The target is SKP1-like protein, from Mesangiospermae.

Target sequence: MASSSSASASASSKKVILKSSDNEEFSIDEEVALELETVKHMIEDDCADNAIPLPNVTSKILAKVIEYCKKHVESAAAAAAAASQSDQSSSSSRTVAVDGELKKWDADFVNVDQNTLFDLILAANYLNIKSLLDLTCQTVADMIKGKTPEEIRKIFNIRNDFTPEEEEAIKKENQWAFE

Starting minibinder: SMSKFLKKLEKRLEQYEEQFEVIGDKIAEILEKEGLSEEEIEEAMIVLRSVFKQQKKKLEEKEEKEEEENQ

Folding the sequences together gives this model.
């Protein structure tokens, strides 16, 4: 008397379940979950048998983070497949095309409103996703380089909620910085 | 209890402040590599600190609103 159920289960990719701050569950491939270094550590410590709570990340932002990680895993796999072709000239050309397509995708991915951008930065830092953190921080740097303080305030829609004391402190800091 | 909520909120705000320091350092490093002077970076970071303060204030308001709804 034999059961075959154990044999069929051993070949599958393992799923990891992430739970957002608003209690939405996301079932993702372990390969994708490993891109989230904080989650990776839990997997390596054998602590991922149950849903992993992410109390600082909403479902809206977690969905975007997962989309980013999935795209990058897919792109890495495509680049690896292109590199394994027998024709090295053709393989090198395909790898460059894959990398260029990913850079365009990343640019579109961070073309979002400022609140979403900062939520992504916080999530990338919290989850320790180095490539996403670098991408989002680069995006903020590009938005502010070469601009005056007033221009930066307009870009980020900063309202003047400062007290007179805070405004004076900011002015002193600006004077100090120019001396 | 209100005391438990306030302690949880204080911890969340401390975590956010720590994150903004890390993020700010990364942005400053990027600007330095791209050739901005120390003065240009310092001026930009003063304003970015105001952006972080605004984001922290939004978090505080969101948590207080959720606490009122859960009471």

Every structure and effect described here is computed, and none rests on a binding measurement.

## Trial 1: Position 57

We begin with K57N, which is predicted to diminish binding. The binder's Lys57, in its second helix, has no lasting contact with the target, and asparagine only grazes target Phe162. The binder settles differently, though, and its Gln19 and Phe20 lose interactions with target Leu122. That may be the cost, although the local contacts don't explain the movement.

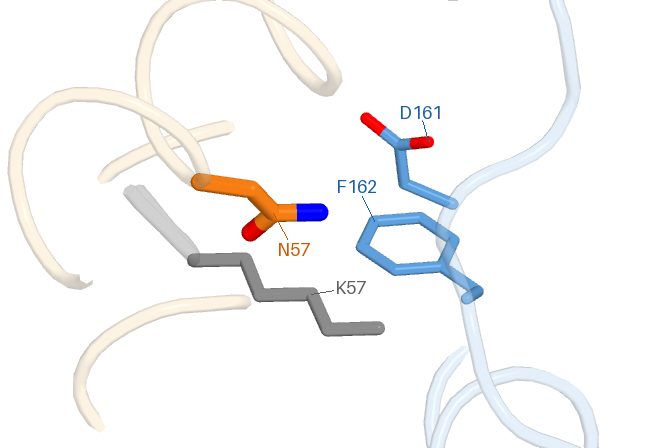
K57N near target Asp161 and Phe162, with the old side chain gray, the new one orange and target residues blue. Each close-up shows one of several predicted models, with close polar atoms joined by dashes; the discussion ignores those that don't recur across predictions.

## Trial 2: Positions 19, 44 and 53

We return to the start and make Q19V, A44M and K53R together. Predicted affinity falls. In the binder's first helix, valine at 19 still rests against target Leu122 but cannot keep glutamine's hydrogen bond to its backbone. Met44 reaches target Ile144 and Lys145, while Arg53, like the lysine it replaces, just brushes target Phe162. The lost bond may outweigh the added packing, but we can't separate the changes.

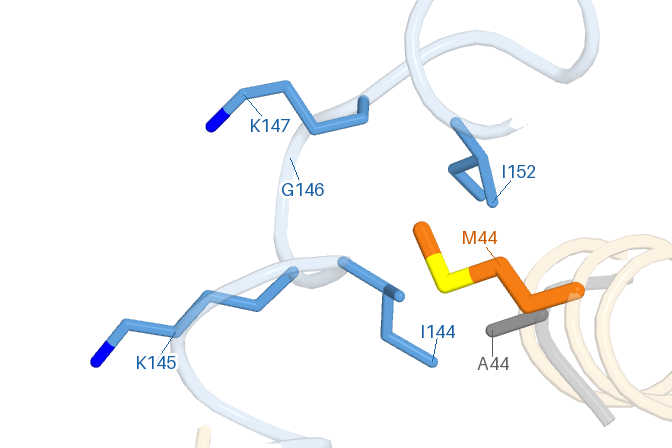
A44M with target Ile144, Lys145 and Ile152 among the surrounding residues.

## Trial 3: Position 42

E42V is computed to be strongly unfavorable. Neither side chain holds a contact at this second-helix position, so the contacts don't readily explain so large an effect. Valine suits helices less well than glutamate, and it removes a negative charge; either could matter.

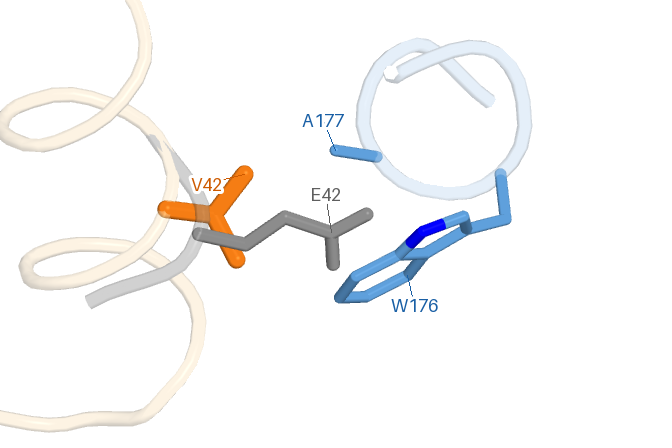
E42V, shown with target Trp176 and Ala177.

## Trial 4: Position 54

Next comes Q54R, and predicted affinity rises. The glutamine in the binder's second helix only skims target Phe156, Asn157 and Ile158. Arginine hydrogen-bonds to the backbone of the first two and lies against the third. Its long arm and donor-rich tip plausibly suit this spot, where a target helix gives way to a loop and backbone oxygens are likely to be available. We carry Arg54 forward in the best design so far.

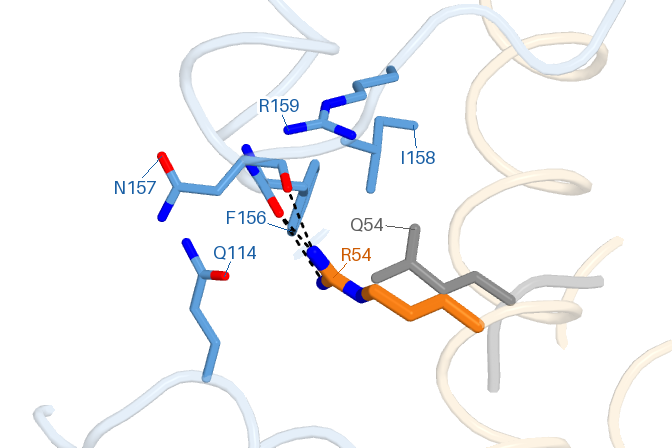
Q54R beside target Phe156, Asn157 and Ile158.

## Trial 5: Positions 15, 46 and 55

With Q15E, I46A and Q55M, predicted affinity is essentially unchanged. The binder's position 15 gives up a faint touch on target Asn56, and position 46 is out of contact before and after. At 55, methionine loses glutamine's hydrogen bond to target Asn115, keeps contact with target Phe118 and adds Leu122. Gains and losses may cancel, and we keep none of these changes.

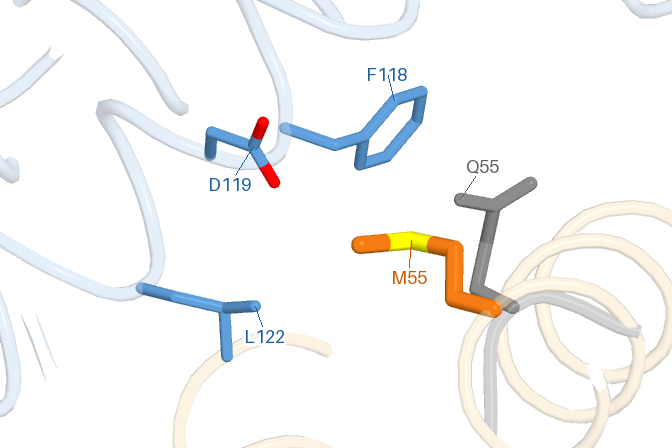
Q55M near target Phe118 and Leu122, with the old binder laid onto the new pose.

## Trial 6: Positions 19, 46 and 51

The combination of Q19W, I46Y and V51I is predicted to diminish binding. The binder's Trp19 spreads across target Phe118, Ile121 and Leu122, while Tyr46 finds no partner. Ile51 retains target Ile158 and gains Arg153, but leaves the Phe118 and Phe156 rings that valine touched. The binder repositions, and its Arg54 loses the bond to target Phe156. Extra bulk may be disturbing the fit, though no single change can be blamed.

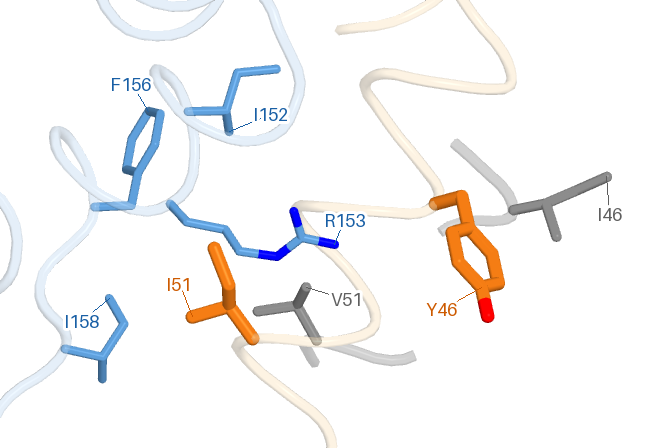
V51I and I46Y with target Arg153, Phe156 and Ile158, the old binder overlaid on the new pose.

## Trial 7: Position 48

Predicted affinity falls with L48V. From the binder's second helix, leucine reaches target Val140; the shorter valine manages only a glancing touch on target Ile144. This hydrophobic patch seems to need leucine's length, and a new hydrogen bond from binder Gln19 to target Asn125 doesn't compensate.

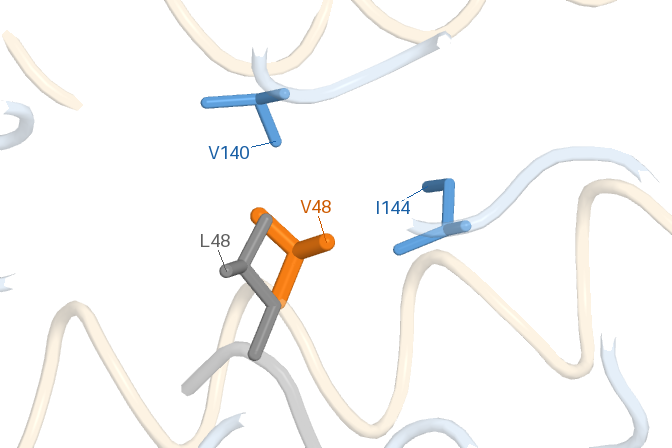
L48V opposite target Val140 and Ile144.

## Trial 8: Position 23

Now we try I23S, which is predicted to diminish binding sharply. Ile23, in the binder's first helix, nestles against target Ile121, Leu122 and Asn125. Serine hydrogen-bonds to that asparagine but gives up the nonpolar contacts, and the binder moves. A small polar group is apparently a poor substitute for covering this hydrophobic surface.

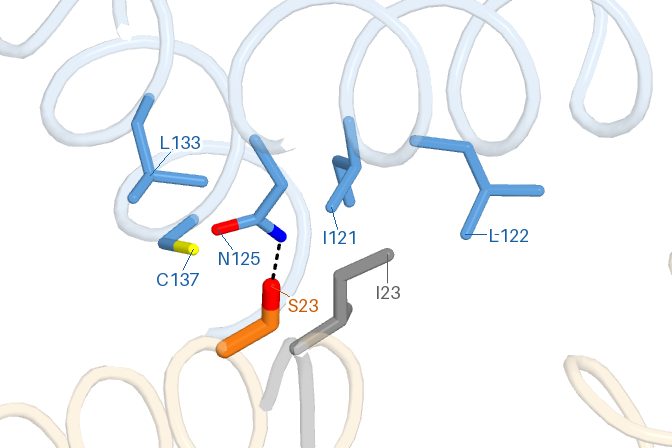
I23S among target Ile121, Leu122 and Asn125.

## Trial 9: Position 54

R54W is computed to be highly unfavorable. The binder's new tryptophan lies against target Ile158, Phe162 and Ile170, but arginine's hydrogen bonds to the backbone of target Phe156 and Asn157 are gone, and the binder sits differently. Put this beside the original glutamine, and the likely lesson is that reaching that backbone matters more than adding hydrophobic area.

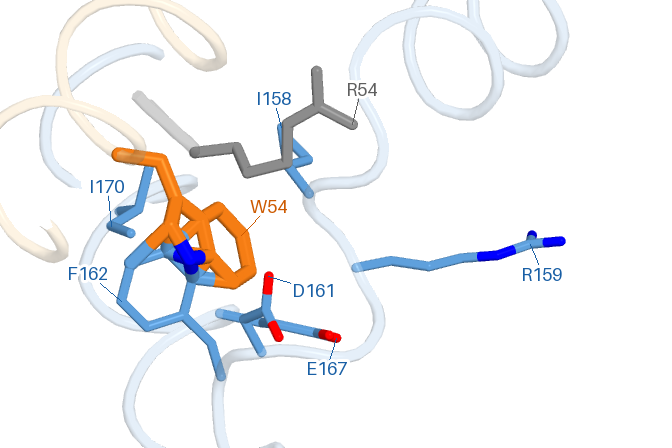
R54W near target Ile158, Phe162 and Ile170, with the old binder placed on the new pose.

## Trial 10: Positions 27, 51 and 52

With I27L, V51Q and F52W, predicted affinity falls steeply. The binder's Ile27 touches target Cys137, Val140 and Ala141, whereas leucine keeps only Val140. Polar Gln51 scarcely meets the target Phe118 and Phe156 rings that valine sat against, and Trp52 trades target Phe118 for Leu122. Hydrophobic contact thins along both binder helices, which probably explains the loss, though each change's share is unknown.

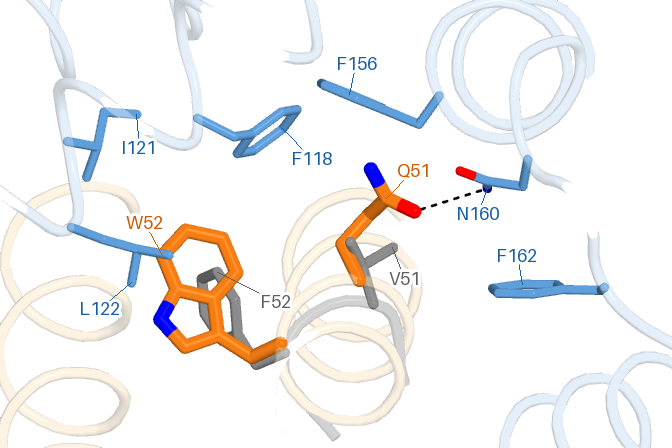
V51Q and F52W near target Phe118, Leu122 and Phe156, with the old binder superimposed on the new pose.

## Trial 11: Positions 22, 50 and 65

Together, V22Q, S50E and K65A are predicted to boost binding. The binder's Val22 hardly reaches target Asn125, but glutamine hydrogen-bonds to it, and binder Gln19 now does too. Ser50 only grazes target Ile158; glutamate lies along Ile158 and Phe162 and forms a salt bridge with target Arg153. Position 65 stays out of contact. Longer side chains finding polar partners are a plausible explanation, but the credit belongs to the set. All three changes join Arg54 in the best design so far.

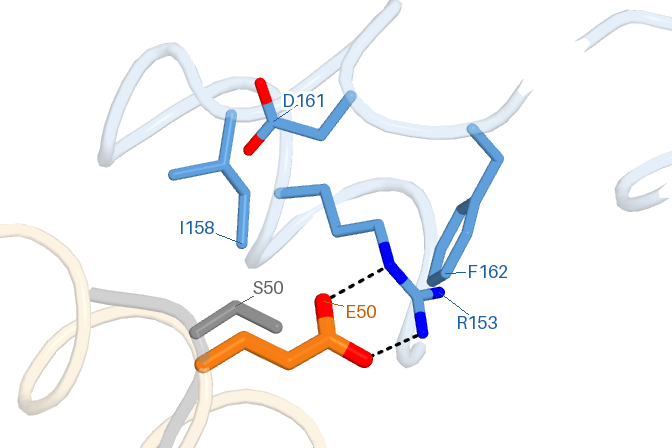
S50E with target Arg153, Ile158 and Phe162.

## Trial 12: Positions 17, 19 and 49

E17D, Q19H and R49Y send predicted affinity far down. The binder's positions 17 and 49 have no stable contacts before or after. His19 still hydrogen-bonds to target Asn125 and gains Tyr126, but loses glutamine's hold on target Leu122. The binder reorients, and its Arg12 lets go of target Pro55 and Asn56. These losses may matter, but we can't assign them to one change.

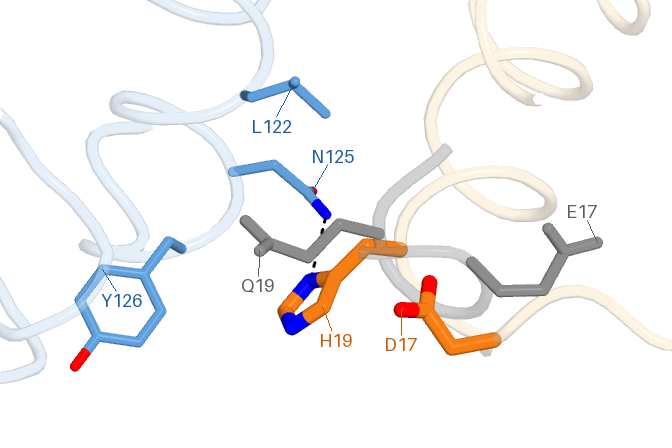
Q19H and E17D, shown with target Leu122, Asn125 and Tyr126.

## Trial 13: Position 49

On its own, R49Y is computed to be strongly unfavorable. Where the binder's second-helix arginine had no partner, tyrosine meets target Asn174 and Trp176. Meanwhile, binder Gln19 leaves target Asn125, and binder Arg12 loses its bond to the backbone of target Pro55. The harm seems indirect, and this change could account for much of the previous trial's loss.

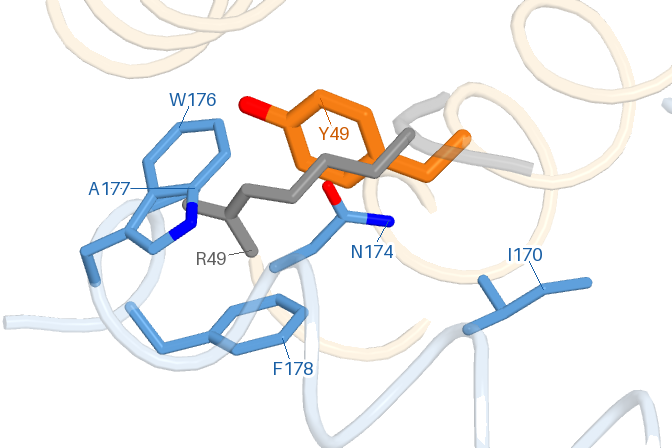
R49Y near target Asn174 and Trp176.

## Trial 14: Positions 49, 53 and 55

Combining R49Y, K53M and Q55M is predicted to diminish binding greatly. The binder's Tyr49 only brushes target Asn174, and position 53 remains out of contact. Met55 exchanges the hydrogen bond to target Asn115 for contact with target Leu122. The binder is displaced, and its Arg12 and Gln19 again lose hydrogen bonds. Evidently the methionines don't rescue Tyr49.

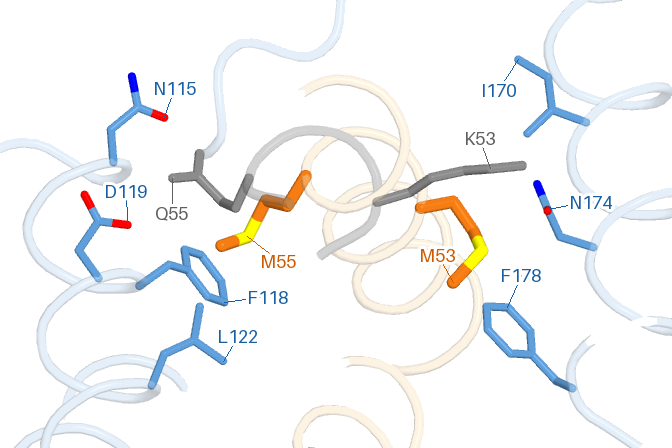
Q55M and K53M, with target Asn115, Phe118 and Leu122 among the residues drawn.

## Trial 15: Positions 16, 19 and 53

For Y16F, Q19H and K53M, predicted affinity falls a long way. Neither ring at binder position 16 holds a contact, while Met53 picks up target Ile170. His19 again keeps a bond to target Asn125 but leaves Leu122 for Tyr126. The binder's Arg12 and Arg54 also lose bonds, to target Asn56 and Phe156 respectively. Arg49 is intact this time, which casts suspicion on histidine without isolating it.

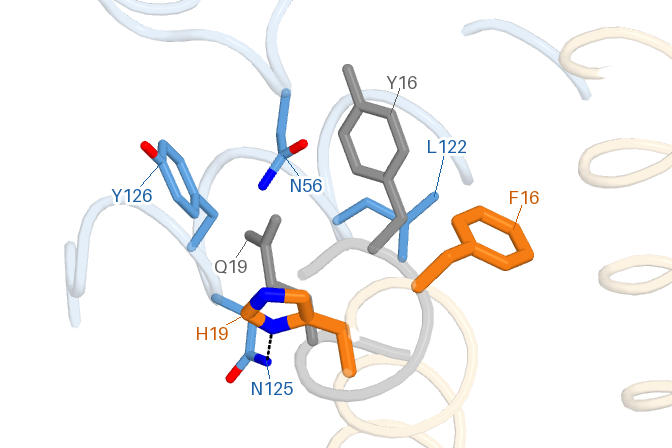
Q19H and Y16F near target Asn56, Leu122, Asn125 and Tyr126.

## Trial 16: Position 55

Q55M by itself is computed to be unfavorable. The binder's methionine stays against target Phe118 but cannot replace glutamine's hydrogen bond to target Asn115, and binder Gln19 loses target Asn125. In trial 5, methionine also reached target Leu122, and the outcome was neutral with different accompanying changes and a different parent design. So the bond looks useful, though its loss may sometimes be offset.

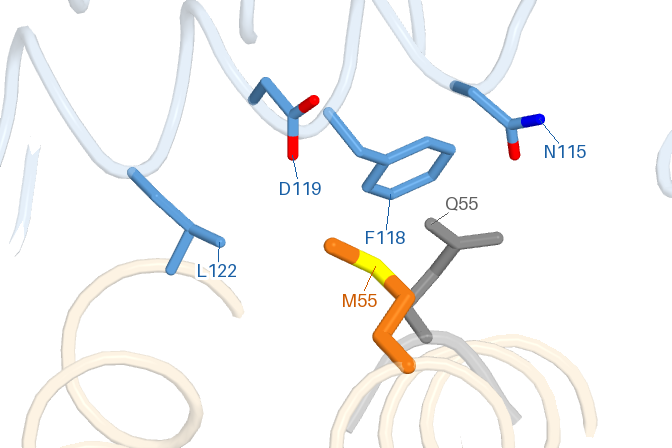
Q55M beside target Asn115 and Phe118.

## What this target wants

The best design overall comes from trial 11 and carries V22Q, S50E, Q54R and K65A. Its modelled interface is confident, and its predicted binding is far stronger than the start's.

Final sequence: SMSKFLKKLEKRLEQYEEQFEQIGDKIAEILEKEGLSEEEIEEAMIVLREVFKRQKKKLEEKEEAEEEENQ

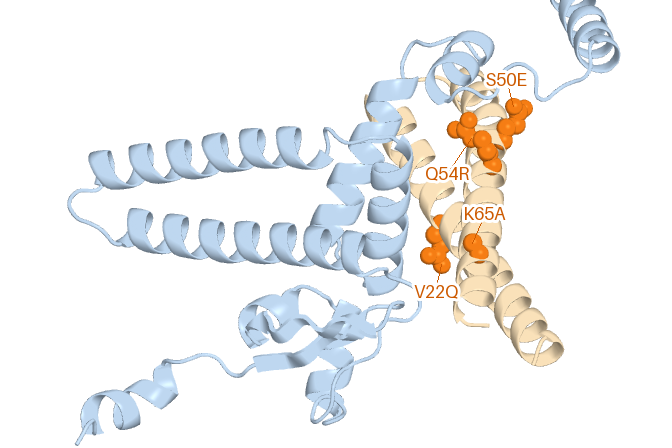
The final complex, with the target pale blue, the binder pale orange and side chains that differ from the start as orange spheres.

The predictions favor a closely fitted hydrophobic center. The clearest evidence is for binder Ile23 against target Ile121 and Leu122, and binder Leu48 against target Val140. The binder's Ile27, Val51 and Phe52 extend that center toward target Cys137, Phe156 and Phe118, although we see them replaced only in combinations. Binder Phe20, Ile30, Leu31 and Val47 add nonpolar contact but go untested.

Around the center, the predictions favor polar side chains long enough to reach a partner. Binder Arg54, bonding to the backbone of target Phe156 and Asn157, is the one gain we can isolate. The binder's Gln19 and Gln22 meet target Asn125, its Glu50 pairs with target Arg153, and its Gln55 bonds to target Asn115. Further polar links run from binder Arg12 to target Pro55 and Asn56, from Lys26 to target Asp134, and from Glu34 to target Lys145.

The predictions argue against shrinking the central side chains, or trading hydrogen bonds for hydrophobic bulk at binder positions 19, 54 and 55. They also favor keeping binder Glu42, Arg49 and Lys57: none has a stable target contact, yet the replacement tried at each lowers predicted affinity.